Interviewer: A helix phenylalanine with lysines around it marks this site on the H15 domain of Euphorbia esula histone H1.

The target is: SHPSFFEMISDAISTLKERTGSSQYAINKFVEDKHKQLPSNFRKLLLFHLKKLVASGKLVKVKNSFKLPS

The starting antibody Fv is: VH: QVQLVESGGGVVRPGRSLRLSCAASGFTFSSYDMNWVRQAPGKGLEWVAYIESDGSYKYYRDSVKGRFTISRDDSKNTLYLQMNSLRTEDTAVYYCAREPSLFLGGDWGGYAFDVWGLGTTVTVSS VL: DIVMTQSPLSLSVTPGEPASISCRSSQSDLDDDGDIFVDWYLQKPGHSPQLLIYLADSRASGVPDRFSGSGSGTEYTLKISRVEAEDVGVYYCMQQLYLPPTFGQGTKLEIK

This is the structural model for those sequences.
């Protein structure tokens, strides 16, 4: 099993600490490197969660990167 | 066995109130966001309201905002819909449906509204 | 609100023959020109809806492999490779990426 997508995404963004936020690619890679038991459709699920978290206000998208809300 | 069972429907006149309940069993209720969806006679499905797993966020379709209140009691594994100031256009079968929380880890079998209740009928007529 | 438009609104199919239902959304995710991801539900006569396909192409648990979903952007398709009598009912697509969640108007499938 694995932590929630919100927790994994939050950990990635917080750890990478990129000035303009973290790209989808960087988040995917970070999570895949850190967790070994991910679903086979992980990248599609991650994209879905990124979009849904932005739509619900739990994540902020700036251009092609993602940040945690202030 | 994962199950959702609605109750509390009935026949009422416009302007009156009803409270619907949705009893959950067979799963960890607090790990799921919950939705109400309704279906008017002979019509399609229409989403009504949403509540997050921890109760911190609620969202309503515009036509019911201010009249309906969604709530949950995790100690009783029960979802509620308080319907005030009922109108004839609220006549429908009301379903509850679960949706995995954004904070749910591990495998949970699916996304979207993966389990629906049996429905309870609300008729609003003069 | 995002409008989901299904086509056709009704189908009459000979048992063993394929069926195809399309669903179009009024907009895509404009930020990255990407998918809105639709889910598909079946409501059998006299029953509540049941999930068939989520995230456009993933089958829910227990759903036979004759059901498949595909699509991207604003256009999505549900296919049944060989229709059986138990497949009768009304099929709905839904998006729930953006609030409020919205359903298509439904496609009634009947057996000839």

How do they meet?

Designer: Target Phe48 lies against VL Phe37, Leu55 and Leu97, while binder carboxylates pair with target Lys44, Lys51, Lys52 and Lys58. Numbering is sequential along each chain, and residues without VH or VL are the target's. All structures and binding changes here are computed, not measured.

Interviewer: Is VL Leu97Trp a downgrade from the start?

Designer: Yes, a predicted downgrade. Leucine touches Phe48, Lys51 and Lys52. The larger indole trades Lys52 for Leu47, the pose shifts, and VL Asp29 and Asp35 lose Lys51, suggesting too much bulk.

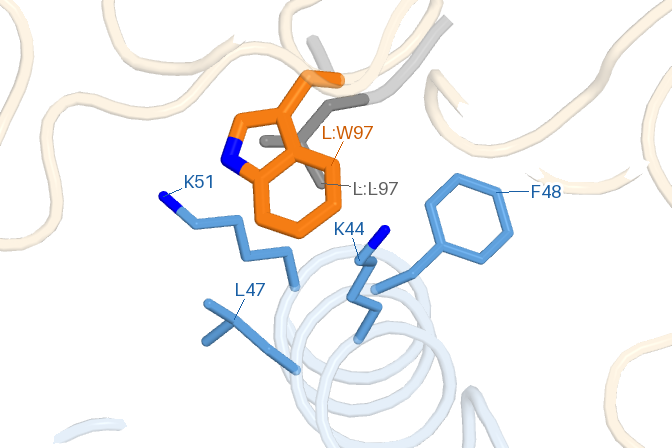
VL Leu97Trp is overlaid with the old side chain gray, the new one orange, and target Lys44, Leu47, Phe48 and Lys51 blue. Throughout, dashed lines are the polar contacts of just the one model drawn; only those that persist from model to model count as bonds in the text.

Interviewer: How does VL Phe37Arg compare with the running best in affinity?

Designer: It is predicted to fall far short. The ring rests against Lys44, Leu47, Phe48 and Lys51, whereas arginine yields no reliable pose. Positive charge probably sits badly among those lysines.

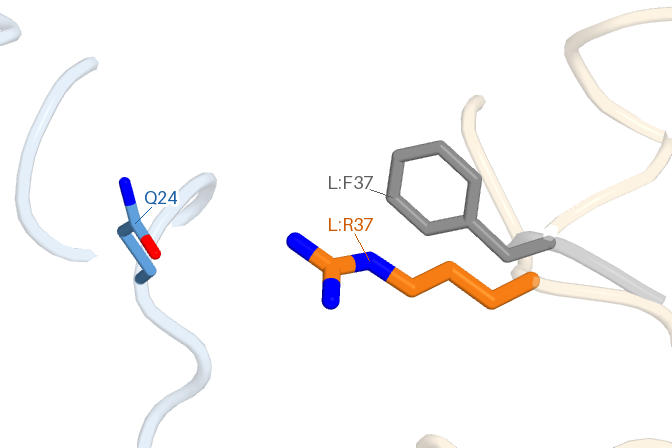
VL Phe37Arg is overlaid near target Gln24.

Interviewer: Does VH Leu104His improve or worsen binding?

Designer: It improves predicted binding and becomes the running best. Both side chains only graze Ser4. VH Tyr111 gains Phe48 and VH Glu52 loses its Lys58 salt bridge, which leaves the benefit unexplained.

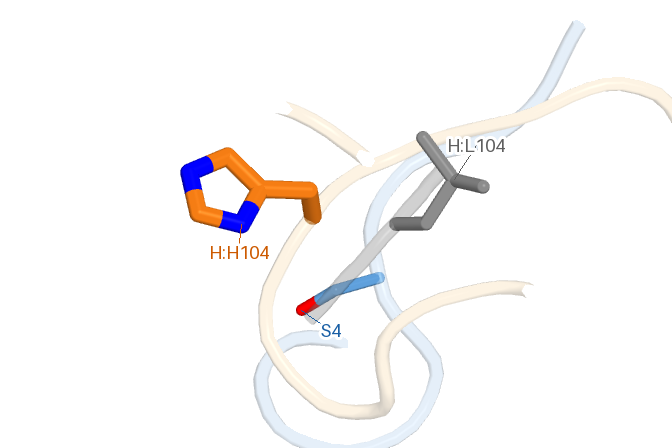
VH Leu104His appears beside target Ser4.

Interviewer: Does VH Asp107Ser weaken or strengthen the grip?

Designer: It weakens the modelled grip. Aspartate brushes Ser1 and His2, while serine makes no lasting contact. The pose shifts, taking VH Leu102 off Lys52 and Leu53, and VH Phe103 off Phe6. Aspartate may help position this loop, CDR-H3.

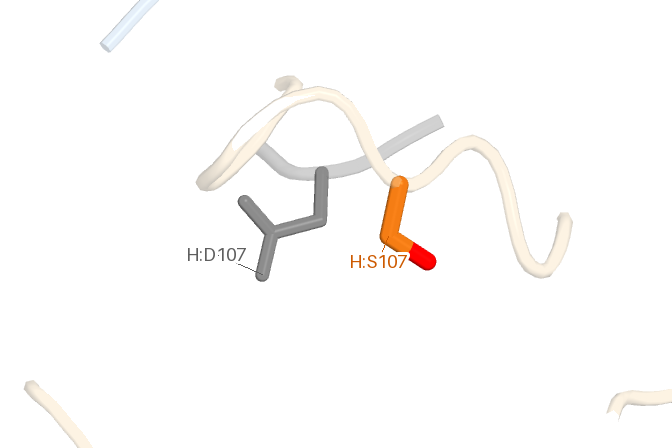
VH Asp107Ser is overlaid with no target residue close enough to draw.

Interviewer: Before I order VL Asp35Tyr, does it hurt binding?

Designer: Yes, predicted binding suffers badly. A backbone hydrogen bond to Lys51 gives way to ring contacts with Phe48, His49 and Lys52 in a different pose. The new packing apparently cannot replace the original arrangement.

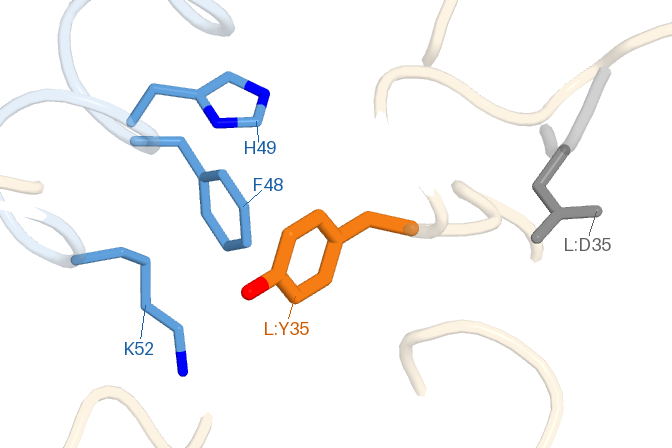
VL Asp35Tyr is overlaid beside target Phe48, His49 and Lys52.

Interviewer: Is VH Gly106Thr an improvement over the running best?

Designer: No, it's predicted to be on par, so glycine stays. Threonine keeps the hydrogen bonding to His2 and adds a backbone-to-backbone link. This contact seems to depend mostly on the main chain.

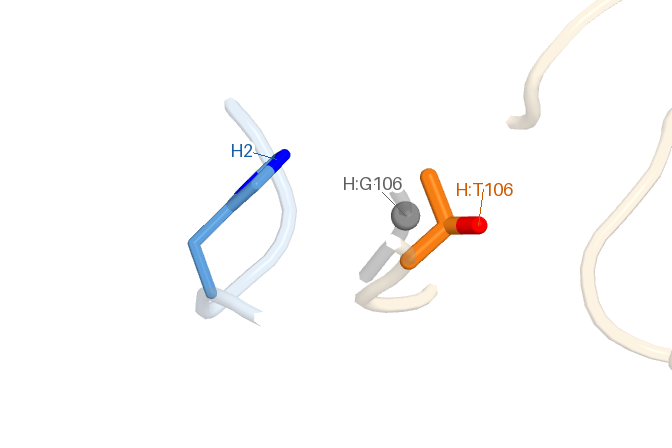
VH Gly106Thr appears beside target His2.

Interviewer: Should VH Gly110Ser be considered a downgrade?

Designer: No, a predicted upgrade, and it carries forward. Neither residue holds the target, but VH Tyr111 leaves Phe48 for Phe5 and a hydrogen bond to His2. VH Phe103 gains Leu53, while VL Gln96 loses its backbone bond to Lys52. Serine may restrain the flexible loop.

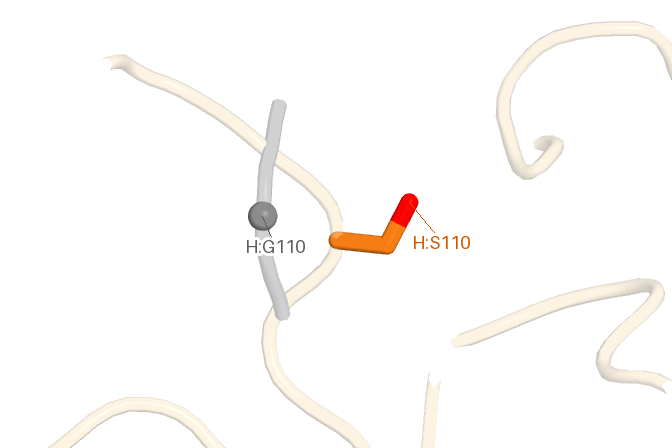
VH Gly110Ser appears with no target residue in drawing range.

Interviewer: How does the VH Phe103Trp design compare with the running best?

Designer: Its predicted affinity falls short. Phenylalanine touches Phe6, Leu53 and Lys58. Tryptophan loses Leu53, and VH Tyr111 releases His2 and Phe5. The larger ring probably fits less well, even though VH Tyr57 gains Lys58.

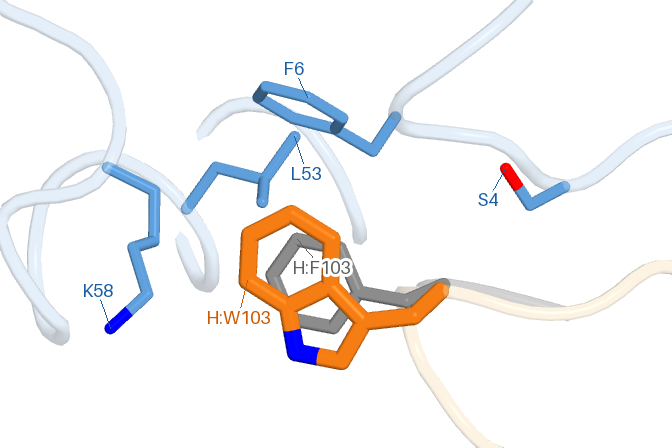
VH Phe103Trp appears with target Ser4, Phe6, Leu53 and Lys58.

Interviewer: Does VL Asp35Glu improve or worsen binding?

Designer: Neither; it looks neutral in the prediction and isn't kept. The backbone bond to Lys51 fades to a slight touch, and VL Asp33 replaces VL Asp29 as that lysine's salt-bridge partner. Retaining the charge may explain why glutamate is tolerated better than tyrosine.

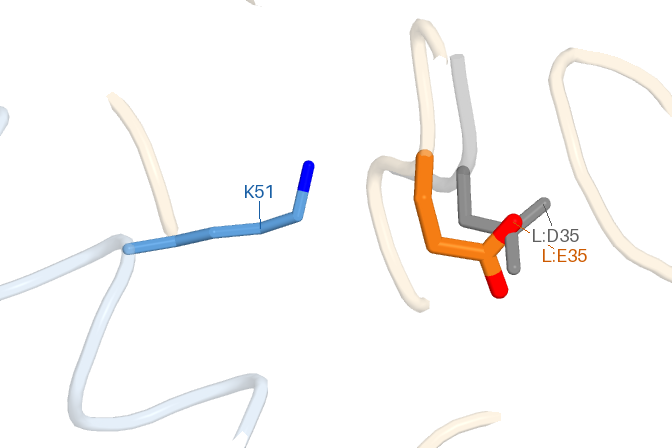
VL Asp35Glu appears beside target Lys51.

Interviewer: Does VL Asp31Gln weaken or strengthen the grip?

Designer: Neither, the computed grip is essentially unchanged, so aspartate stays. Glutamine gives up the Lys61 salt bridge, but hydrogen-bonds to the Lys51 backbone and lies against Lys51 and Val54, plausibly an even trade.

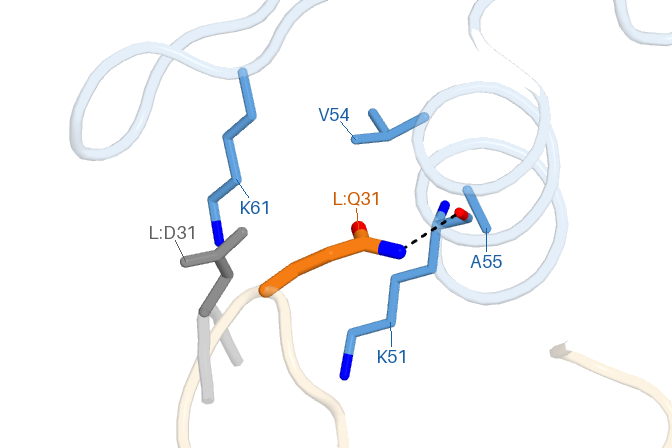
VL Asp31Gln is overlaid with target Lys51, Val54, Ala55 and Lys61.

Interviewer: Before VH Asp54Ser goes on the order sheet, does it hurt binding?

Designer: No, it's predicted to help slightly, and joins the running best. Neither residue contacts the target steadily, but nearby VH Tyr57 now leans on Lys58, so the effect may be indirect.

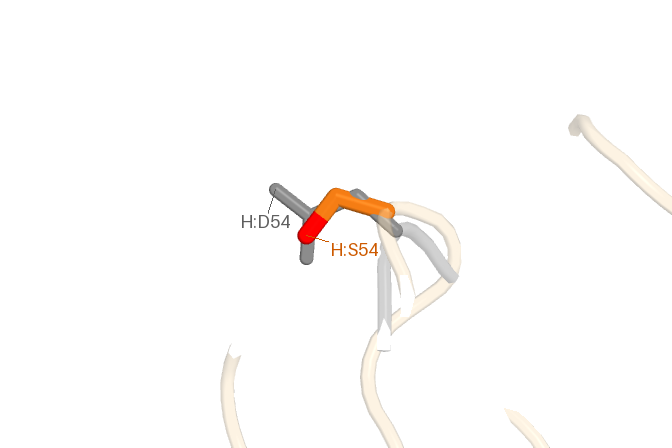
VH Asp54Ser appears with no target residue near enough to show.

Interviewer: Is the VH Gly105Pro design an improvement?

Designer: No, it's modelled as on par, and is set aside. Both residues skim His2, Pro3 and Ser4. The loop seems to accept proline's rigidity, though new contacts, including a backbone bond between VH Leu102 and target Phe5, bring no clear gain.

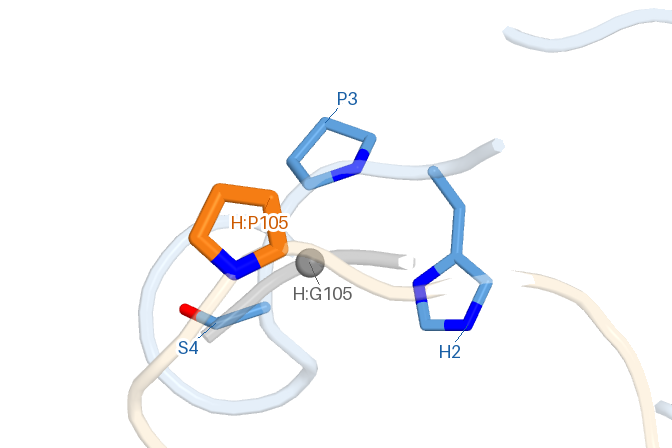
VH Gly105Pro appears with target His2, Pro3 and Ser4.

Interviewer: Is VH Ser53Tyr a downgrade from the running best?

Designer: No, a slight predicted upgrade, and it is kept. Neither serine nor tyrosine settles against the target, so the contacts don't explain it.

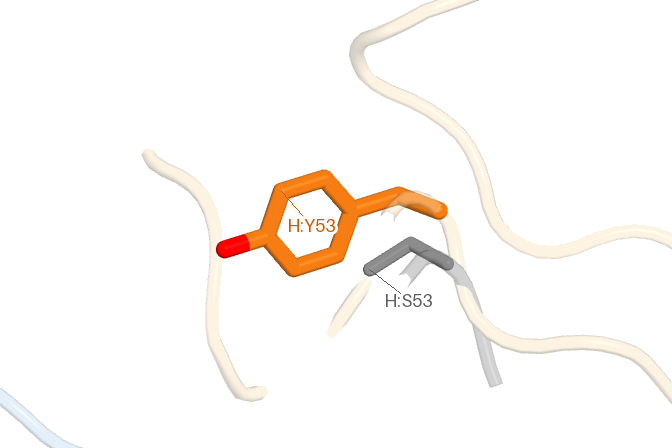
VH Ser53Tyr appears with no target residue in drawing range.

Interviewer: How does VH Phe103Leu compare in affinity?

Designer: It is expected to match the running best closely, so phenylalanine stays. Leucine keeps Phe6 and Lys58 but loses Leu53, and VH Tyr111 releases His2, Phe5 and His49. Tryptophan causes similar losses, so its penalty may owe more to bulk than to those missing contacts.

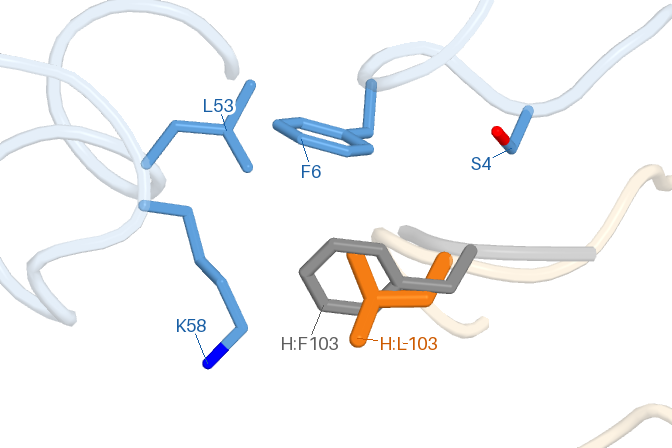
VH Phe103Leu appears with target Ser4, Phe6, Leu53 and Lys58.

Interviewer: Does VH His104Leu improve or worsen binding?

Designer: It worsens predicted binding greatly. Either residue again only grazes Ser4, and new hydrogen bonds elsewhere, such as VH Trp108 to the target Gln37 backbone, don't rescue it. This reversal supports the preference for histidine, though the contacts give no reason.

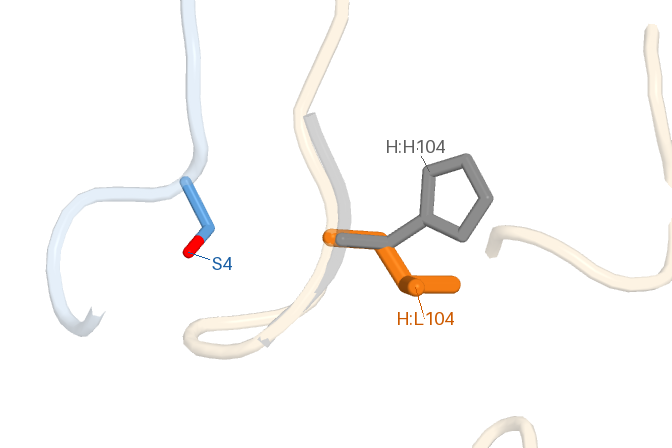
VH His104Leu appears beside target Ser4.

Interviewer: Does VH Trp108Ser weaken or strengthen the grip?

Designer: It sharply weakens the predicted grip. The indole spreads across His2, Phe5, Leu38, Pro39, Phe42 and Leu45, while serine holds none of them. A small polar side chain presumably cannot cover this largely hydrophobic patch.

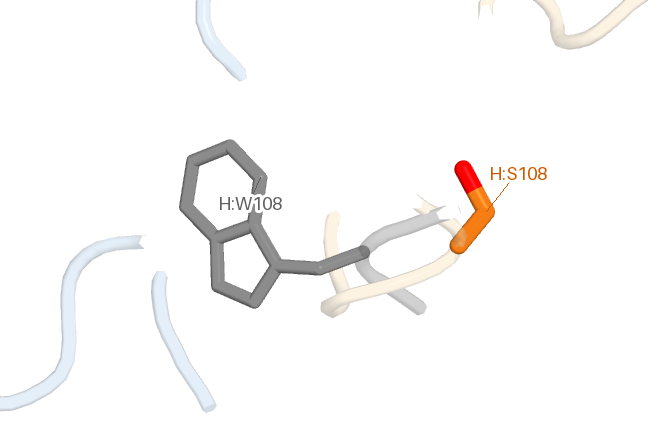
VH Trp108Ser is overlaid with no target residue close enough to draw.

Interviewer: Which design is best overall?

Designer: VH Ser53Tyr/Asp54Ser/Leu104His/Gly110Ser, with VL unchanged. It is predicted to bind far better than the start, and its interface is modelled with confidence.

Its sequence is: VH: QVQLVESGGGVVRPGRSLRLSCAASGFTFSSYDMNWVRQAPGKGLEWVAYIEYSGSYKYYRDSVKGRFTISRDDSKNTLYLQMNSLRTEDTAVYYCAREPSLFHGGDWGSYAFDVWGLGTTVTVSS VL: DIVMTQSPLSLSVTPGEPASISCRSSQSDLDDDGDIFVDWYLQKPGHSPQLLIYLADSRASGVPDRFSGSGSGTEYTLKISRVEAEDVGVYYCMQQLYLPPTFGQGTKLEIK

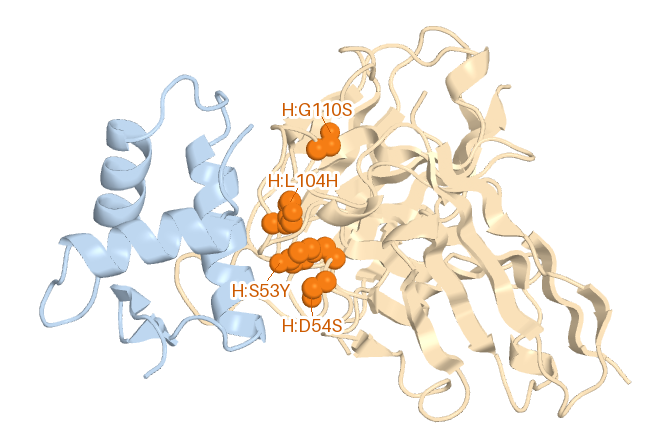
The final complex shows the target in pale blue, the binder in pale orange, and side chains that differ from the start as orange spheres.

Interviewer: What does this target want from a binder?

Designer: The predictions favor hydrophobic contacts bordered by acids. They want a large aromatic at VH 108 over target Phe5, Phe42 and Leu45, and phenylalanine or leucine at VH 103 against target Phe6, with VH Leu102 alongside. VL Phe37 and Leu97 cover target Phe48. VL Asp29, Asp33 and Asp57 and VH Glu99 pair with target lysines, though no swap tests them directly.

They also favor histidine at VH 104, aspartate at VH 107 and serine at VH 110, despite little direct contact, and more slightly VH Tyr53 and Ser54. VL 35 accepts either acid, and there is some latitude at VL 31, VH 105 and VH 106.

They disfavor arginine at VL 37, tyrosine at VL 35, tryptophan at VL 97 or VH 103, leucine at VH 104, and trimming VH Asp107 or Trp108 to serine.